# Designing a minibinder for a Microbulbifer nuclease superfamily protein

Our target was a PD-(D/E)XK nuclease superfamily protein from Microbulbifer.

Target sequence: MTFATMAQYVEKNLADDTARYLNGRSNSFSGYFGLNNYFNEDTVKTVMSRLLTEWIAANDTEETAMVFSELHYTGFDNRADIGVVYLTENGRTAPTKTLYIELKTDFSVDSVNGDVNILDLIAGAGNSPITSAYAFYTVFEGQEGWTRYIEAPTQPNVHTVGIPVTSP

Starting binder: GEEEKKERFRKLYIGIDKEYFEKIIDIVVDEDLTKMEALMEIMKLVKDFDKKEKNDVYSLLRKMYKALAAE

The two are predicted to dock like this:
């Protein structure tokens, strides 16, 4: 519910807000770097983290939800790109629920499937730390054909979300 | 048995160091480990693999656990 609403907010706003972030710098670098040099995983991840923080500030006034970059899957050395952690009163104990997000902006079915596979594996294990998980990926509008090869998660709490972006 | 599972999984071999592949099989078939414990051991084992190698391992693991669940 709450995590699904956060994911929908990211889905609706990520492309436009990433474009606004890049356009705010475009006059100084127009023609030199091109948008593709700056439309990368770290840039999109920064915008995604801001969108999640915005949503939490506006909608989650009684909770202690926190957004983390590079959050470890509990018990693993592996890290998700972004995690959203709900803590109990005053954050005194382990998280009560955790959203894990993986993000790919390289337009590669193999990279996205790597994210789907690790999320599905961990979600499907007993005592999994995952409450909800999303594999986000960017896709150029009009060039969605490769996305048919993205594997469907088998776990009900693992999701894939494609973010249409405008081709340069 | 265990050796039959190992032989079946050996047929899934693609492109990783053979010593690591055998260790992954040994961990997956170890009946003393839960799936979570096995995954933790395997992720520790391959932590220094590059992105493509890790993705190959994740794909391999998903196939192995899918096969185990079907039995």
């Amino acid at each position: 519910m709450t995590f699904a609403t956060m994911a929908q907010y990211v889905e609706k706003n990520l492309a436009d807000d990433t474009a606004r972030y890049l356009n705010g710098r475009s006059n100084s670098f127009s023609g030199y770097f091109g948008l593709n040099n700056y439309f990368n995983e770290d840039t999109v991840k920064t915008v995604m983290s801001r969108l999640l923080t915005e949503w939490i500030a506006a909608n989650d006034t009684e909770e202690t939800a926190m957004v983390f970059s590079e959050l470890h899957y509990t018990g693993f050395d592996n890290r998700a790109d972004i995690g959203v952690v709900y803590l109990t009163e005053n954050g005194r104990t382990a998280p009560t629920k955790t959203l894990y997000i993986e993000l790919k902006t390289d337009f590669s079915v193999d990279s996205v499937n790597g994210d789907v596979n690790i999320l599905d594996l961990i979600a499907g294990a007993g005592n999994s730390p995952i409450t909800s998980a999303y594999a986000f990926y960017t896709v150029f509008e009009g060039q969605e054909g490769w996305t048919r090869y993205i594997e469907a998660p088998t776990q009900p709490n693992v999701h894939t979300v494609g973010i249409p972006v405008t081709s340069p | 048995g265990e050796e039959e599972k190992k032989e079946r999984f050996r047929k899934l071999y693609i492109g990783i160091d053979k010593e690591y592949f055998e260790k992954i099989i040994d961990i997956v078939v170890d009946e003393d480990l839960t799936k979570m414990e096995a995954l933790m051991e395997i992720m520790k084992l391959v932590k220094d693999f590059d992105k493509k190698e890790k993705n190959d391992v994740y794909s391999l693991l998903r196939k192995m656990y899918k096969a185990l669940a079907a039995e």

Nothing was measured in a lab: every structure and outcome here was a computed prediction.

## Design 1

With L39->V and Y58->F, the binder's predicted engagement was severely impaired. In helix 3, L39 had rested against target F76 and L121. In helix 4, Y58 had hydrogen-bonded to target N78 and leaned on G114 and I118. No reliable pose emerged, and either the shorter side chain or the missing hydroxyl could have been responsible.

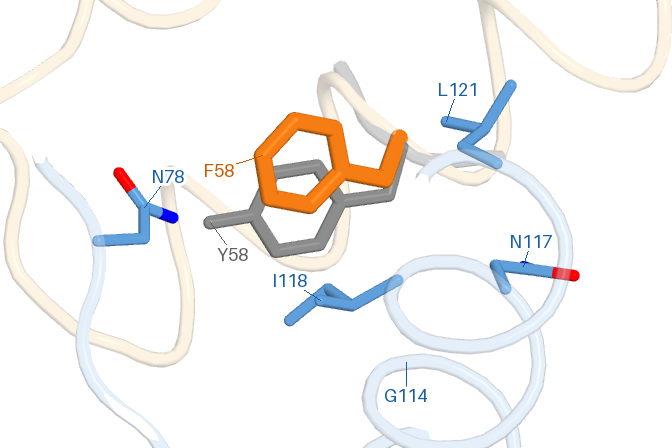
Y58->F near target N78, G114 and I118, with the old side chain gray, the new one orange and target residues blue. The close-ups each come from a single predicted structure, whose polar contacts are dashed; the discussion ignores those that don't recur across predictions.

## Design 2

For M43->A, predicted binding went sharply downward. M43, in helix 3, had nestled against target F76, N78 and I118. The variant could not be placed reliably, perhaps because alanine left that largely hydrophobic space unfilled.

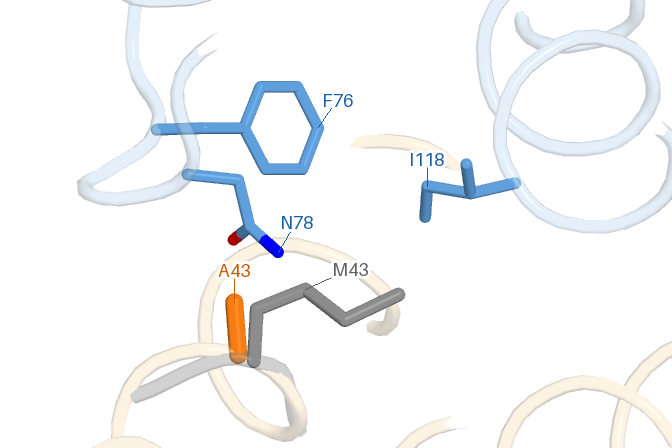
M43->A, overlaid on the earlier pose, near target F76, N78 and I118.

## Design 3

Together, K51->R and Y58->R were a large predicted loss. K51, in helix 4, had formed a salt bridge with target D106 and a hydrogen bond to S111. The pose became uncertain. I would suspect the charge replacing a ring beside target I118, but we cannot separate the mutations.

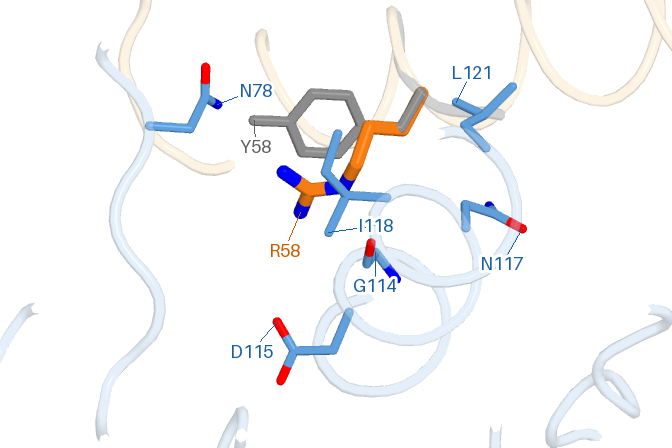
Y58->R, overlaid on the earlier pose, near target N78, G114 and I118.

## Design 4

Carrying L61->V and R62->Y, the binder was predicted to bind far worse than the incumbent. From helix 4, L61 had touched target L121, while R62 made salt bridges with target D120 and E151 and hydrogen bonds to N117 and the A152 backbone. No dependable pose remained. Tyrosine lacks the charge and valine the reach, and either could have mattered.

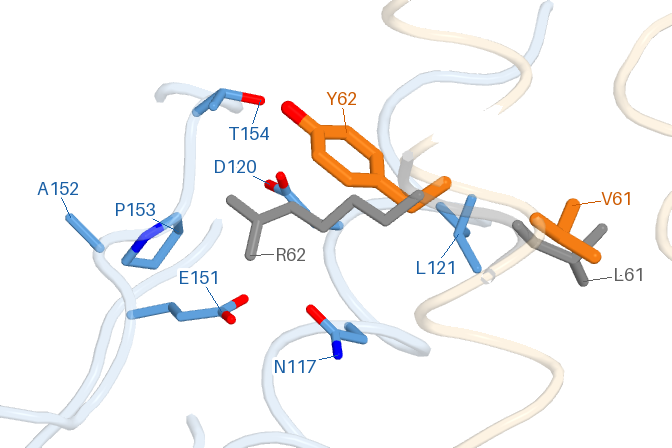
R62->Y and L61->V, overlaid on the earlier pose, near target D120, L121 and E151.

## Design 5

Under M36->F, the modelled interface became weaker. This helix 3 position kept target F76 and A125 but traded S128 for N127, and binder M40 lost touch with target G75. Those small shifts did not clearly explain the decline.

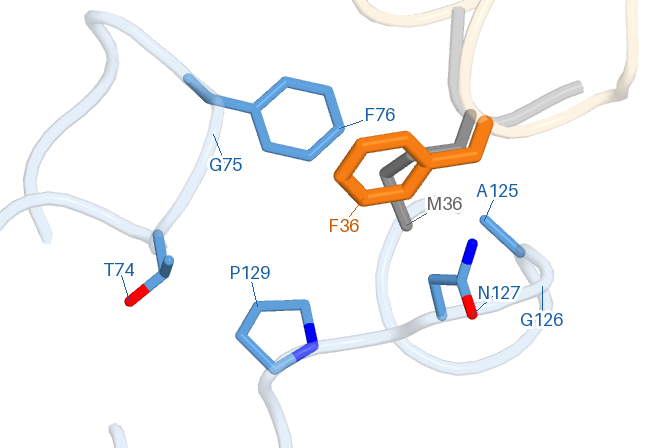
M36->F near target F76, A125 and N127.

## Design 6

K35->E with V46->I came out behind the incumbent in the prediction. Both sat in helix 3. Position 35 still touched target A125, and position 46 had no steady contact before or after, so the contacts offered no explanation.

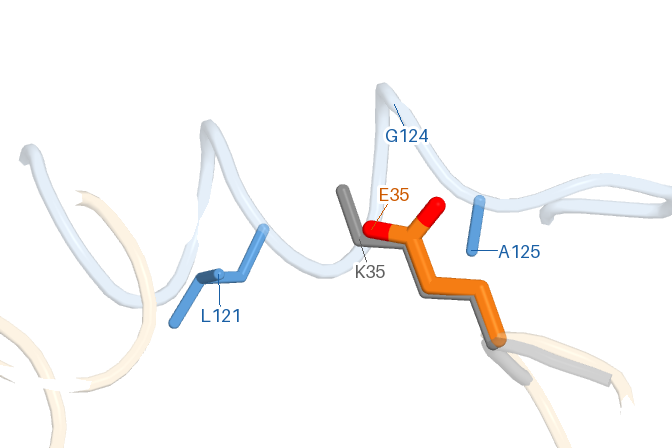
K35->E near target G124 and A125.

## Design 7

When the binder took on M43->I, its predicted engagement was enhanced, and this became the incumbent. Isoleucine kept methionine's contacts with target F76, N78 and I118, and its stiffer, branched shape may have fitted better. Notice that the gain came even though binder M36 let go of target S128, and binder Y58 lost both its G114 contact and its hydrogen bond to N78.

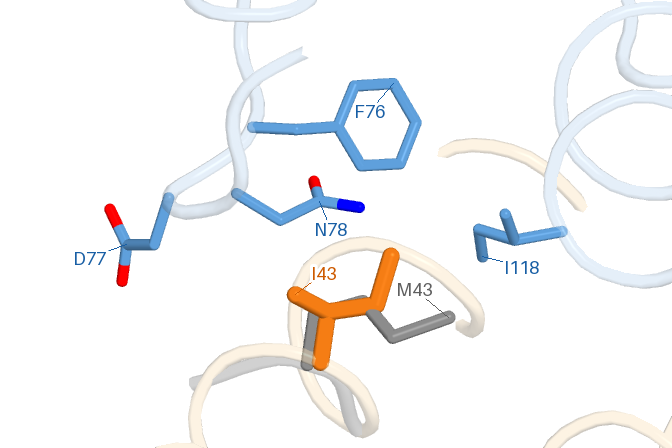
M43->I near target F76, N78 and I118.

## Design 8

M36->F with S59->A sent predicted binding upward, and both were carried forward. F36 added target G75 and N127 to methionine's F76 and A125, while binder M40 lost G75. Position 59, in helix 4, only grazed target N117 either way. Recall that M36->F alone had hurt: the difference could have come from I43, A59 or both.

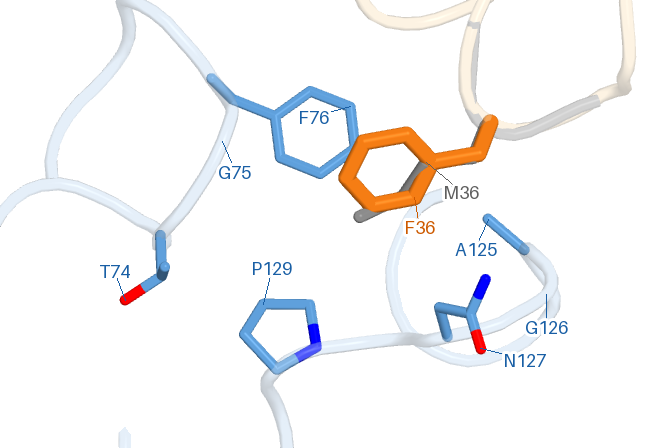
M36->F near target G75, F76, A125 and N127.

## Design 9

F36->M plus N55->Q was a predicted loss. Methionine gave up target G75, which binder M40 regained. In helix 4, Q55 kept asparagine's contact with target G114 and added a hydrogen bond to S111. That extra bond did not ensure a better design, though neither mutation could be blamed alone.

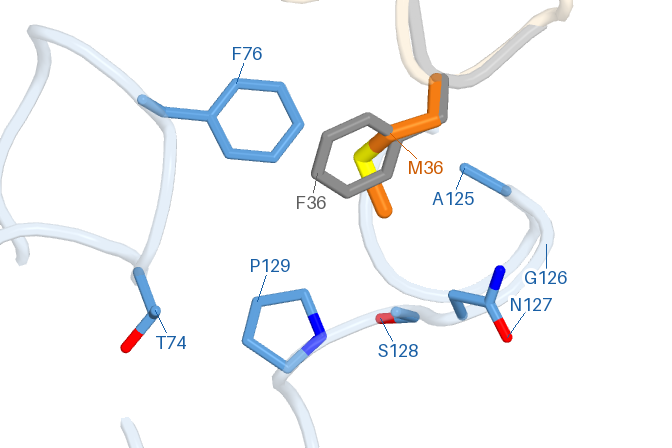
F36->M near target F76, A125 and N127.

## Design 10

Carrying N55->D, the binder was expected to bind worse than the incumbent. Aspartate still touched target G114, but its charge may have been unwelcome near target D110. Elsewhere, binder F36 gained target G126, and binder K51 approached the like-charged target K104.

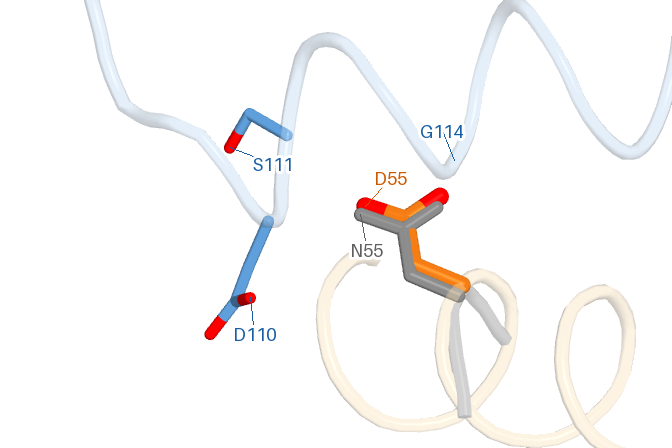
N55->D near target D110, S111 and G114.

## Design 11

Under F36->Y and R62->K, the modelled interface was about as strong as before, and the incumbent stayed. Y36 exchanged target G75 for G126. K62 lost the bond to the target's A152 backbone, but kept the N117 hydrogen bond and the salt bridges to D120 and E151, and lay against L121. Preserving the ring and the positive charge may have been enough.

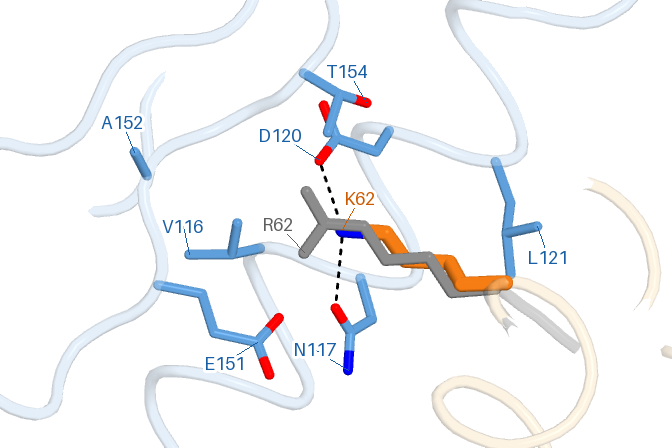
R62->K near target N117, D120, E151 and A152.

## Design 12

K35->E with Y58->H was predicted to fall far behind the incumbent. K35 had only brushed target L121, G124 and A125, while Y58 pressed on I118. The new pose was unreliable. A smaller, more polar ring may have covered I118 poorly, although the charge reversal could also have contributed.

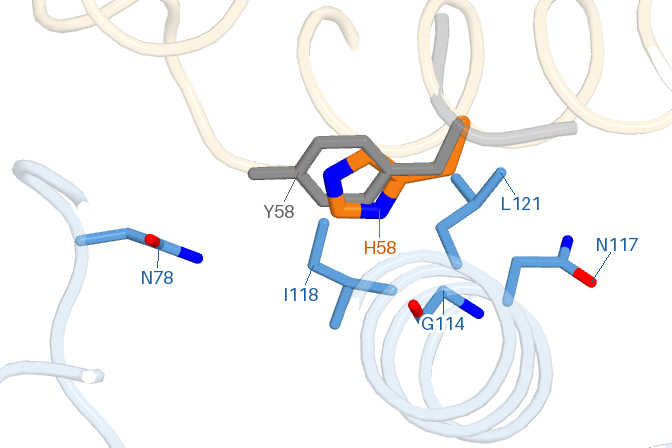
Y58->H, overlaid on the earlier pose, near target G114, I118 and L121.

## Design 13

With Y58->V, predicted engagement was badly impaired, and no trustworthy pose emerged. Here position 58 changed alone. Hydrophobic character evidently was not enough, and valine probably lacked tyrosine's reach and broad face against target I118.

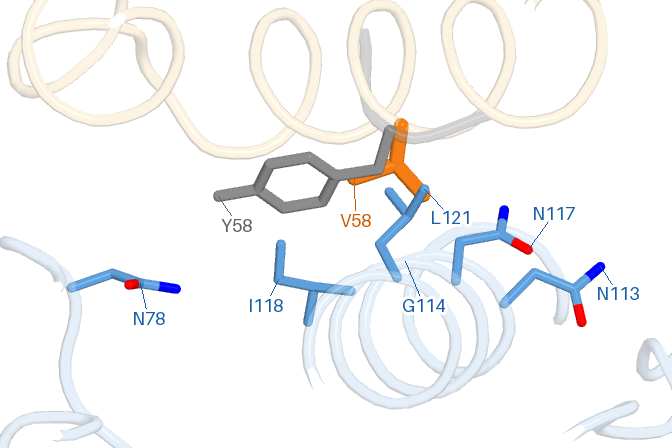
Y58->V, overlaid on the earlier pose, near target N78, G114 and I118.

## Design 14

For M40->E with A59->N, predicted binding went steeply downward. M40, in helix 3, had leaned on target F76, and A59 had skimmed target N117. The placement became uncertain. A negative charge near target F76 and D77 may have been costly, but so might asparagine, which suits helices less than alanine does.

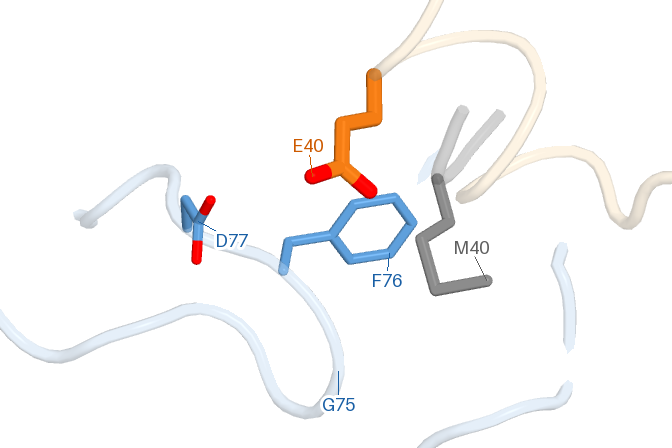
M40->E near target G75, F76 and D77.

## Design 15

N55->A was roughly neutral in the prediction and was not kept. Asparagine had sat against target G114, whereas alanine only brushed G114 and D110. That suggested the amide contributed little, and that aspartate's earlier trouble had been its charge.

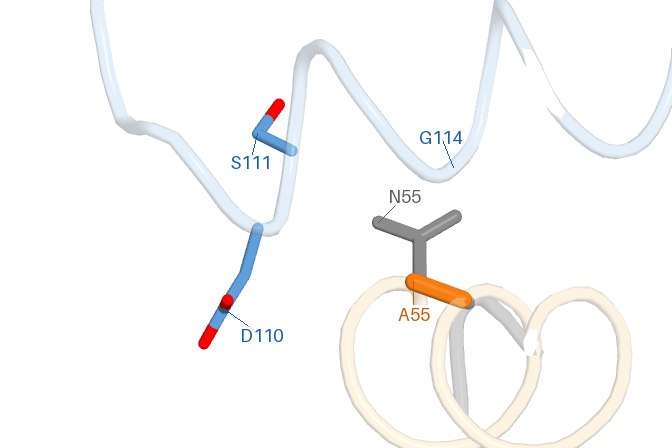
N55->A near target D110, S111 and G114.

## Design 16

Carrying R62->L, the binder was predicted to bind far worse than the incumbent, with no dependable pose. Leucine could supply neither arginine's salt bridges to target D120 and E151 nor its hydrogen bonds to N117 and A152. Alongside the lysine and tyrosine designs, this pointed to a need for positive charge.

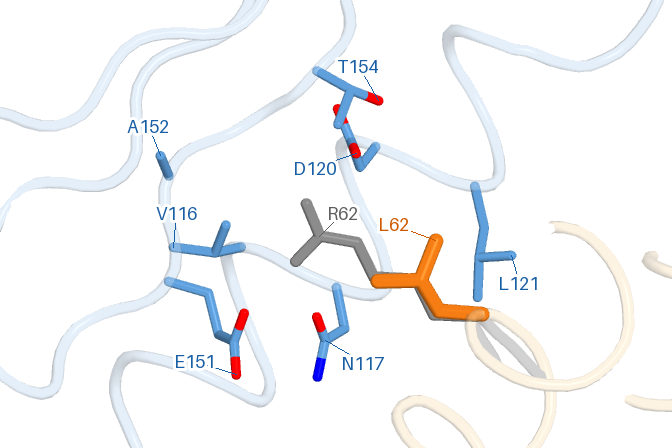
R62->L, overlaid on the earlier pose, near target N117, D120 and E151.

## Design 17

Under L39->M, the modelled interface became much weaker. Leucine had touched target F76, L121 and I122, and methionine kept F76 and L121 but lost I122. That alone hardly explained so large a drop, though leucine's branched shape may have suited this hydrophobic patch.

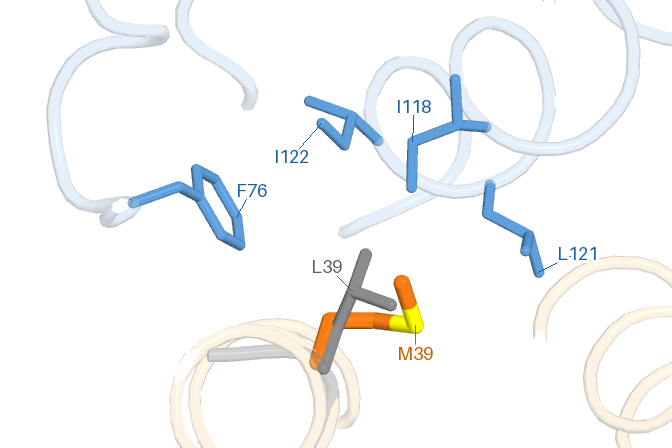
L39->M near target F76, L121 and I122.

## Design 18

M40->Q came out ahead in the prediction and became the incumbent. Glutamine kept the contact with target F76 and added a hydrogen bond to the target's G75 backbone. Its neutral amide can donate that bond, as methionine and glutamate cannot, which plausibly explained the gain. Meanwhile, binder F36 lost G75, and binder K51 drew near target K104.

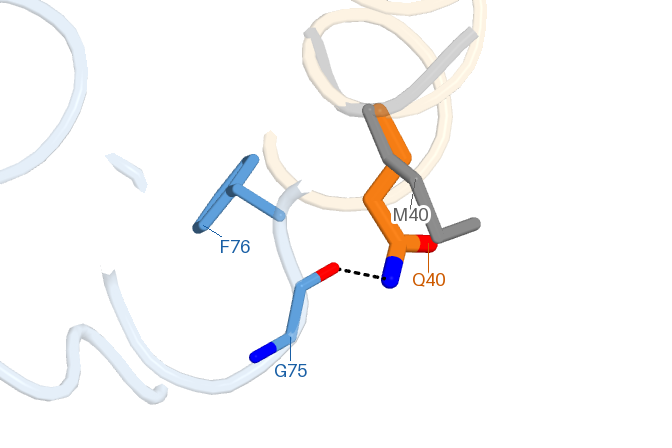
M40->Q near target G75 and F76.

## What the predictions favored

The best design combined M36->F, M40->Q, M43->I and S59->A. Its interface was modelled with confidence, and it was predicted to bind far better than the start.

Final binder: GEEEKKERFRKLYIGIDKEYFEKIIDIVVDEDLTKFEALQEIIKLVKDFDKKEKNDVYALLRKMYKALAAE

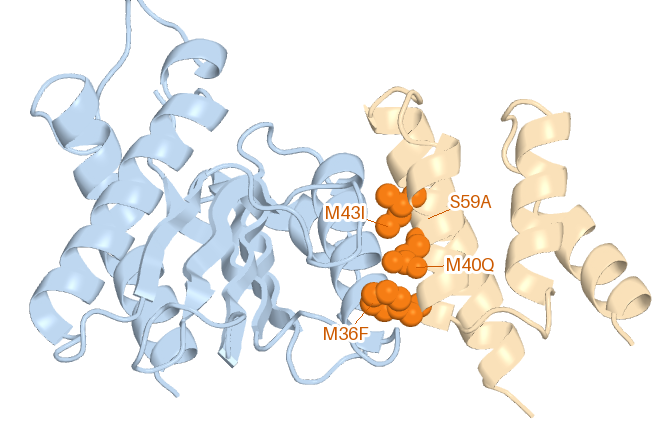
The final complex, with the target pale blue, the binder pale orange and side chains that differ from the start as orange spheres.

So what did this target want? The predictions favored a hydrophobic center, with binder L39, I43, Y58 and L61 covering target F76, I118 and L121, although L61 was never changed alone. Around it, they favored a positive residue at binder position 62, facing target D120 and E151, and a neutral amide at 40, reaching the target's G75 backbone. An aromatic ring at 36 suited the target loops around F76 and A125, but only in designs that also had I43 and A59.

The predictions argued against shrinking binder positions 43 or 58, putting methionine at 39, or removing the charge at 62. Position 55 tolerated alanine but not aspartate. Glutamate at 35 or 40 also deserved caution, though each appeared only alongside another mutation.